Side-chain substitutions in a nanobody against an archaeal DUF5615 protein

A loop methionine, lying near a helix rich in glutamates, was the most distinctive residue of the site studied on the DUF5615 domain-containing protein of a Thermoproteota archaeon. However plausible they seem, all structures and binding effects described here were computed, not measured.

Target sequence: MKVLTVGDLGIRGADDEEVLEAAAGLRVPLLSLDVKDFSRLHVSWLNGRMAHFGIILVSTKSLRILGPGGVAARVVEVLGWYRGQTGWVHYV

Starting nanobody (the binder): QVQLQESGGGLVQAGGSLRLSCAVSGITDNYYNMYWYRQAPGKQRELVAIISDKGRTIYADSAKGRFTISRDNTKNTVYLQMDNLKPEDTAVYYCNANYDYGFYWGQGTQVTVSS

Backbone model:
Amino acid sequence: MKVLTVGDLGIRGADDEEVLEAAAGLRVPLLSLDVKDFSRLHVSWLNGRMAHFGIILVSTKSLRILGPGGVAARVVEVLGWYRGQTGWVHYV
Amino acid sequence: QVQLQESGGGLVQAGGSLRLSCAVSGITDNYYNMYWYRQAPGKQRELVAIISDKGRTIYADSAKGRFTISRDNTKNTVYLQMDNLKPEDTAVYYCNANYDYGFYWGQGTQVTVSS
């Protein structure tokens, strides 16, 4: 199972909507540390009646508590829960 | 009922150009994102280009610099201009719309590029 991060596209300076558009076009979930902006973008997409393949939002606090390995393990678990579903957001 | 119909495919020599069209019916506003994908025989379907409801464009590396996606909202049609075509561009090309909390596919149009 594949998830898109901002670095995966090699697009530096791309705005958050471009990233979500790319993730939806690649038909994969999006993983981001930018909790506030992508939460807002999710609501914007709902209002525009558009779907995405999921967004996983990791707070900097959670990353500090769990460490990169703990976050990775949680992401794998979340991807299993939502497999094949669209329109979901999960906070880690 | 949302329906997408691709057209404009065909046989073309390497170095040539084609313009694909995706006619959209059943959507009367402009609030949809459109995608072009392609699938060569024996290969996985791959993203080619995206145009958002606001006209923002994104291209796969294989398409960048050679293909141009555009939309004409008065005709409810999205285009893929393909220039400098190569034999590896041979595939069935599909359009796909992200609309009304769902994804809708066209039937595909064959593009064949001969050497």
């Amino acid at each position: 199972m594949k998830v898109l991060t901002v670095g995966d596209l090699g697009i530096r300076g791309a705005d958050d909507e471009e990233v979500l558009e790319a993730a939806a076009g690649l038909r994969v979930p999006l993983l981001s540390l930018d909790v506030k902006d992508f939460s807002r973008l999710h609501v914007s997409w709902l209002n525009g009646r558009m779907a995405h393949f999921g967004i996983i939002l990791v707070s900097t606090k959670s990353l500090r508590i769990l460490g990169p390995g703990g976050v990775a393990a949680r992401v794998v678990e979340v991807l299993g829960w939502y497999r094949g579903q669209t329109g979901w957001v999960h906070y880690v | 009922q949302v329906q997408l119909q691709e057209s404009g495919g065909g046989l073309v020599q390497a170095g040539g150009s084609l313009r694909l069209s995706c006619a959209v019916s059943g959507i009367t506003d402009n609030y949809y994102n459109m995608y072009w994908y392609r699938q060569a025989p024996g290969k996985q379907r791959e993203l080619v280009a995206i145009i958002s409801d606001k006209g923002r464009t994104i291209y796969a590396d294989s398409a960048k610099g050679r293909f141009t996606i555009s939309r004409d909202n008065t005709k409810n049609t999205v285009y893929l201009q393909m220039d400098n075509l190569k034999p590896e561009d041979t595939a069935v090309y599909y359009c796909n719309a992200n609309y009304d909390y769902g994804f809708y596919w066209g039937q595909g149009t064959q593009v064949t590029v001969s050497s």

Numbering is sequential along each chain and follows no antibody scheme. Initially, the binder's CDR3 lay along target residues L46 to F53, CDR1 met target M50 and G25, and CDR2 reached target M50 and the acidic D15, E18 and E21. Each step modified the current lead, the best design up to that point.

The first step made M34->V + Y101->F. In CDR1, M34 had no steady target contact, while Y101 in CDR3 rested against target L46 and R49 and hydrogen-bonded to the backbone of each. The variant ranked higher and became the current lead. V34 made no lasting contact either, and F101 kept everything except the bond to L46. The tyrosine hydroxyl thus seemed dispensable, although the contacts did not explain the gain.

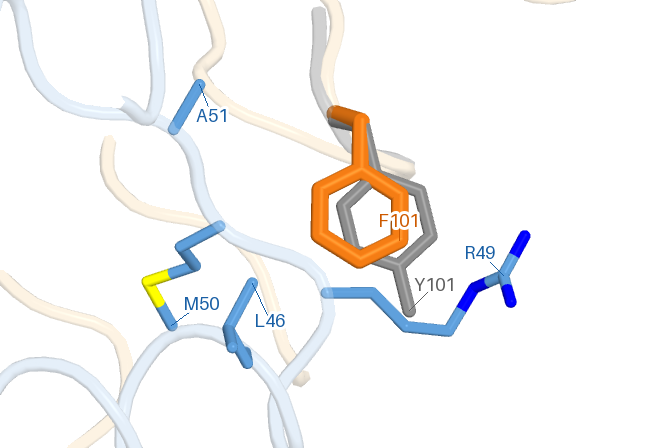
Y101->F near target L46 and R49, with the old side chain gray, the new one orange and target residues blue. Throughout, dashed lines are the polar contacts of just the one model drawn; some don't hold up in repeat predictions, and the text doesn't count them.

Next came K54->R + N98->L + F103->S. K54 in CDR2 formed a salt bridge with target E17. In CDR3, N98 touched target M50 and hydrogen-bonded to the backbone of target A51, and F103 lay against target A51 and F53. The design ranked far lower. It could not be placed reliably on the target, perhaps because leucine has no side-chain hydrogen bond to offer and serine cannot replace a ring's surface.

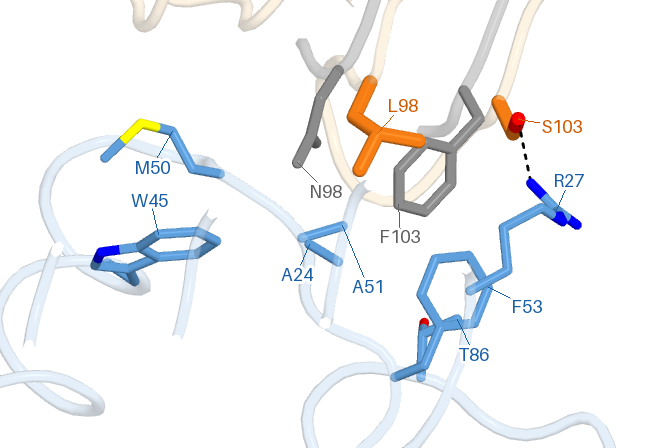
N98->L + F103->S near target M50, A51 and F53.

N96->R + F103->N altered the same ring along with a CDR3 asparagine that only grazed target R27. The modelled interaction became much weaker. R96 packed against R27 and bonded to the backbone of target A24, but N103 scarcely reached target F53, and binder K54 lost its salt bridge. The added contacts apparently did not offset these losses.

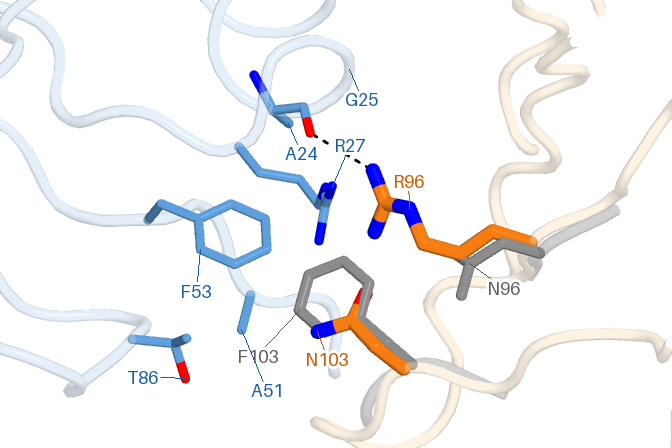
N96->R + F103->N beside target A24, R27 and F53.

The fourth step was Y35->T + I50->Y + N96->W. Y35 in CDR1 covered target G25, I50 in CDR2 brushed target E21, A22 and G25, and N96 lay at the edge of target R27. The predicted effect was strongly negative. Y50 met E21 and W96 met target A24, R27 and F53, yet T35 nearly lost G25 and the binder's K54 salt bridge disappeared. Glycine leaves a flat patch on a helix, which a ring probably covers better than threonine.

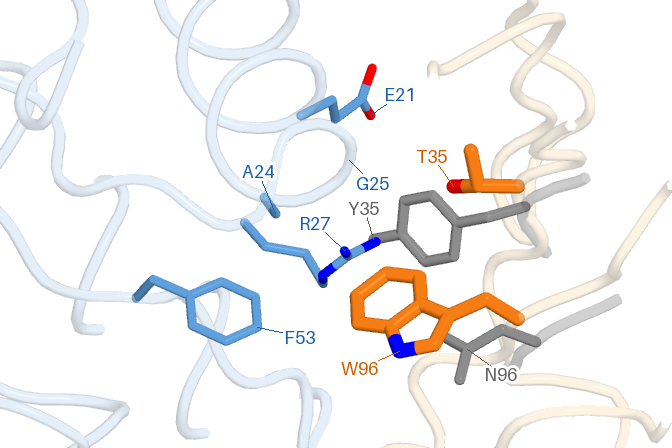
Y35->T + N96->W with target A24, G25, R27 and F53.

N98->K + F103->T replaced the CDR3 side chains that held target M50, A51 and F53. This variant ranked much worse. No dependable arrangement emerged, but a long, charged lysine and a small threonine were plausibly poor substitutes for a compact amide and a ring.

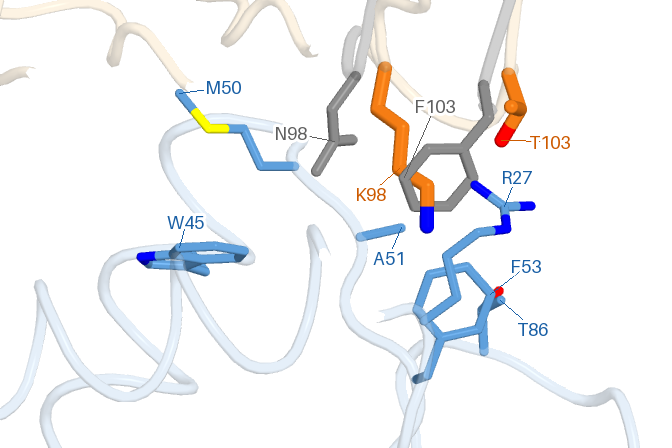
N98->K + F103->T, overlaid on the current lead's pose, near target M50, A51 and F53.

In N33->D + I50->R, charges replaced a CDR1 asparagine resting on target M50 and the isoleucine skimming the target helix. By the model, the result was far less likely to bind. Its position was uncertain; aspartate may have been repelled by target E21, and arginine may have lacked room.

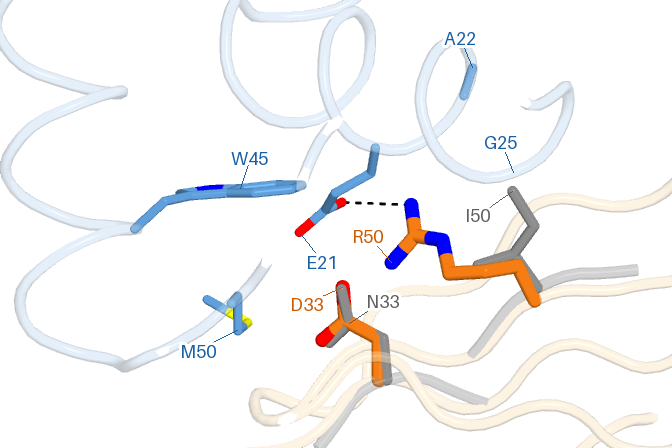
N33->D + I50->R near target E21, G25 and M50.

The seventh step, S52->W + F101->L, changed a CDR2 serine in slight contact with target E21 and the ring lying on target L46 and R49. It ranked far below the current lead. With no trustworthy complex to inspect, crowding by tryptophan and the loss of aromatic packing both remained possible causes.

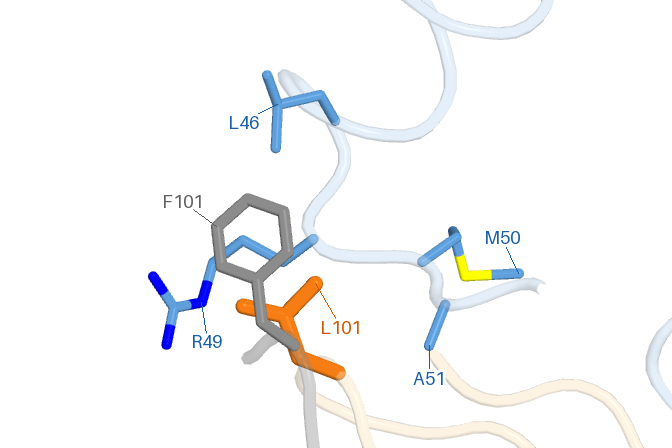
F101->L beside target L46 and R49.

R56->K + F103->W preserved charge and aromatic character. R56 in CDR2 had formed salt bridges with target D15 and E21 and leaned on target E18, while F103 occupied the patch at target A51 and F53. The modelled interaction weakened sharply. The binder found no convincing placement, suggesting that shape mattered beyond chemical class at one or both positions.

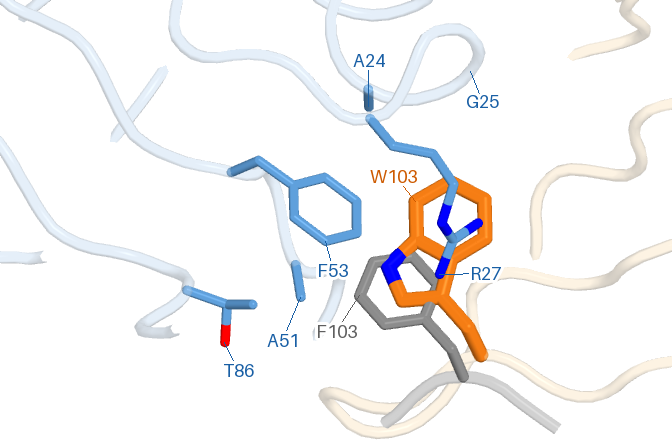
F103->W among target R27, A51 and F53.

D100->W + F103->L changed that phenylalanine together with a CDR3 aspartate, which held target R49 through a salt bridge and a bond between backbones. The design ranked much lower. Its contacts could not be assigned, but tryptophan cannot pair with arginine's charge as aspartate does, and leucine may have filled the ring's place poorly.

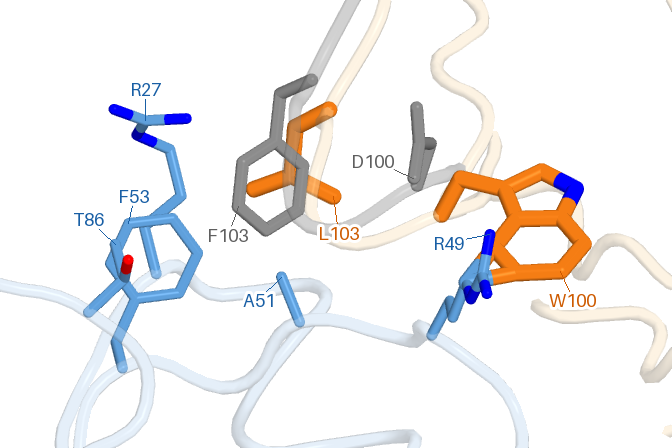
D100->W + F103->L near target R49, A51 and F53.

The tenth step introduced Y31->W + N33->S + G55->D. In CDR1, Y31 lightly touched target G48 and M50 and N33 rested on M50, whereas G55 in CDR2 had no stable contact. The predicted effect was positive, and all three substitutions were carried forward. W31 only grazed M50 and D55 made no steady contact, but S33 hydrogen-bonded to target E21. Binder Y35 also bonded to E21 and, with I50, packed against it, while R56 lost its salt bridge there. Hydroxyls gathered around the carboxylate may explain the gain, although no substitution was tested alone.

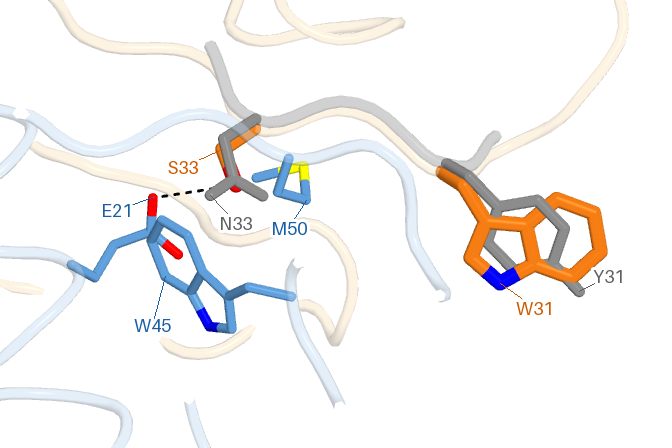
Y31->W + N33->S with target E21, W45 and M50.

I50->R + D100->T followed, with I50 now against target E21 and D100 still paired with target R49. The model judged binding much less likely. No reliable complex formed. Arginine might seem suited to a glutamate, but it may have been too long here, and threonine lacked the charge to pair with R49.

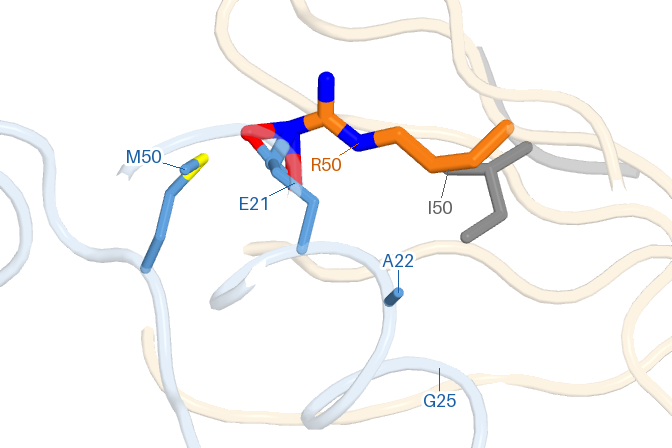
I50->R near target E21, A22 and G25.

D53->P + R56->F lay wholly in CDR2. D53 touched target M50 but sat close to the like charges of target E17 and E21, and R56 now formed salt bridges with target D15 and E18. The variant ranked better and became the current lead. P53 kept the M50 contact, and F56 spread across E17, E18 and E21. Binder W31 settled onto target G48 and M50, though Y35 and I58 stopped packing against E21. Proline presumably relieved repulsion while the ring covered the glutamates' nonpolar stems, but their contributions could not be separated.

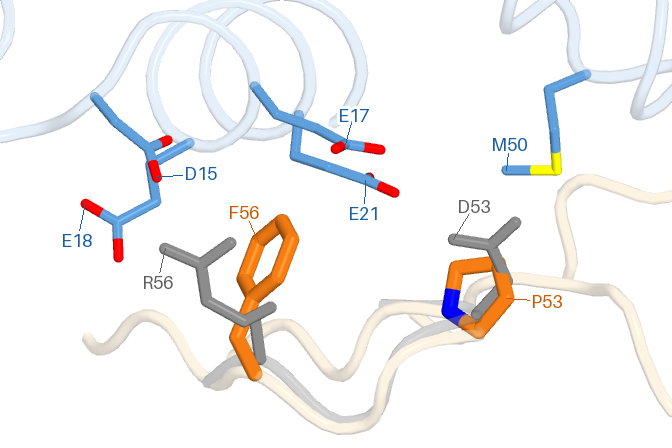
D53->P + R56->F beside target E17, E18, E21 and M50.

S33->D + N98->E put acids in place of the serine bonded to target E21 and the asparagine bonded to the backbone of target A51. The predicted effect was large and negative. The binding geometry was unresolved, but carboxylates normally cannot donate hydrogen bonds, and D33 would probably have faced E21's like charge.

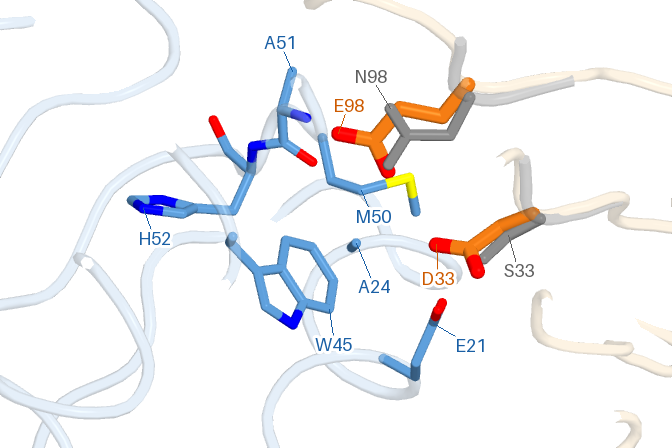
S33->D + N98->E, overlaid on the current lead's pose, near target E21, M50 and A51.

The fourteenth step, S52->K + F103->Y, replaced a serine by now snug against target E21 and added a hydroxyl to the ring on target A51 and F53. It ranked far worse. The model gave no firm placement, and either position may have lacked space for a longer side chain.

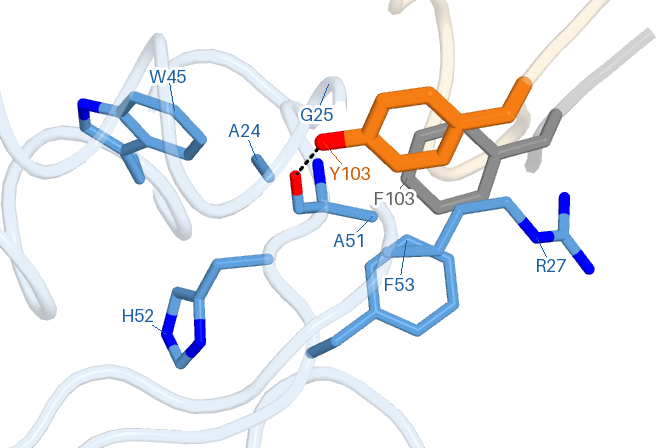
F103->Y among target R27, A51 and F53.

Y35->T + N98->V + D100->Y spanned both parts of the site. Y35 bonded to target E21 and covered target A24 and G25, while N98 and D100 gripped the target loop from R49 to A51. The modelled interaction was much weaker. No credible complex resulted, plausibly because polar anchors on the helix and loop were removed together.

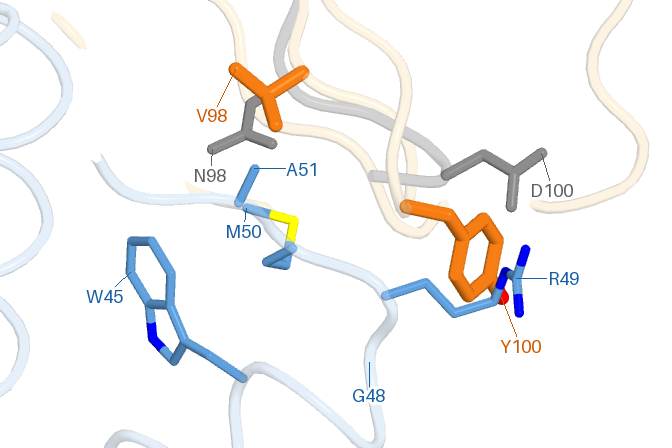
N98->V + D100->Y, overlaid on the current lead's pose, near target R49, M50 and A51.

Y35->K + K54->Y changed the same tyrosine and the lysine that lay against target E17 in a salt bridge. The design ranked far lower. K35 still touched target G25 and Y54 still touched E17, but the salt bridge was gone, as were the hydrogen bonds from binder positions 33 and 35 to target E21. Packing alone seemed insufficient to replace these polar links.

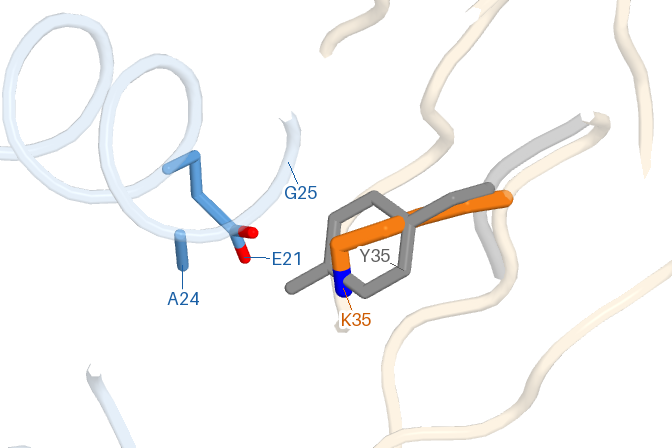
Y35->K beside target E21, A24 and G25.

F101->K + F103->D placed charges where the CDR3 rings met target L46, R49, A51 and F53. By the model, this variant was much less likely to bind. Its placement was unreliable, and charged groups were probably ill suited to these largely nonpolar contacts.

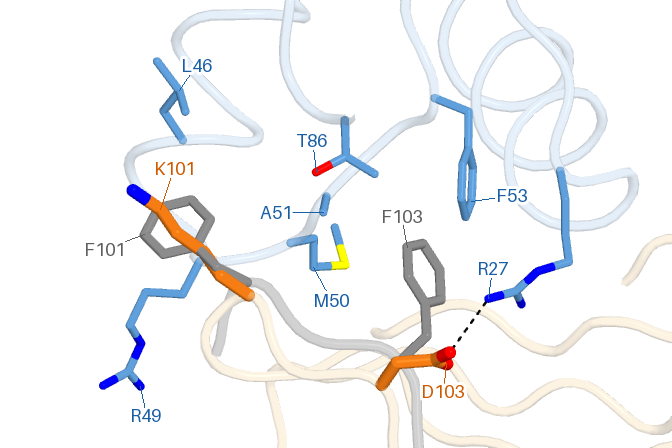
F101->K + F103->D near target L46, R49, A51 and F53.

The best design overall came from the twelfth step and carried Y31->W + N33->S + M34->V + D53->P + G55->D + R56->F + Y101->F. It ranked far higher than the starting nanobody, and its interface was predicted with confidence.

Final sequence: QVQLQESGGGLVQAGGSLRLSCAVSGITDNWYSVYWYRQAPGKQRELVAIISPKDFTIYADSAKGRFTISRDNTKNTVYLQMDNLKPEDTAVYYCNANYDFGFYWGQGTQVTVSS

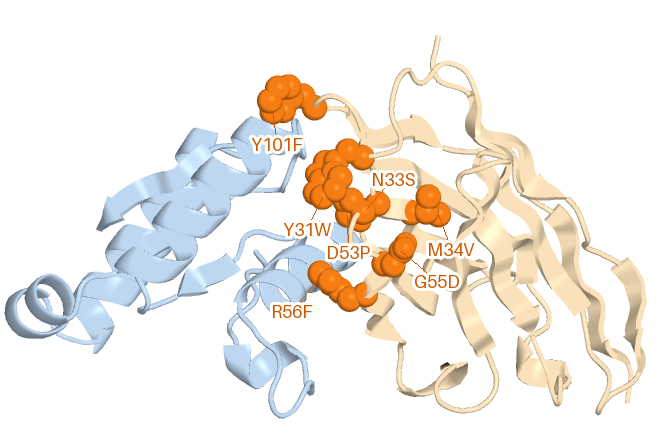
The whole final complex, with the target pale blue, the binder pale orange and side chains that differ from the start as orange spheres.

Along the target's acidic helix, the predictions favored hydrogen-bond donors and nonpolar surfaces over added positive charge. The preferred binder offered the hydroxyls of S33 and Y35 to target E21, with I50 and a small S52 alongside, an aromatic F56 across the glutamates, and K54 paired with target E17. Binder Y35 and the framework residues Y37 and L47 covered target G25. Along the target loop, the predictions favored nonpolar W31 and P53 on target M50, the N98 amide at the backbone of target A51, and an acidic D100 at target R49. Binder phenylalanines completed the interface, with F101 on target L46 and R49 and F103 on target A51 and F53.

The predictions disfavored binders with an acid at position 33, larger residues at 50, 52 or 96, a nonaromatic residue at 101, or any tested replacement of Y35, N98, D100 or F103, including other rings at 103. Because the substitutions always came in groups, these preferences remained inferences from combinations.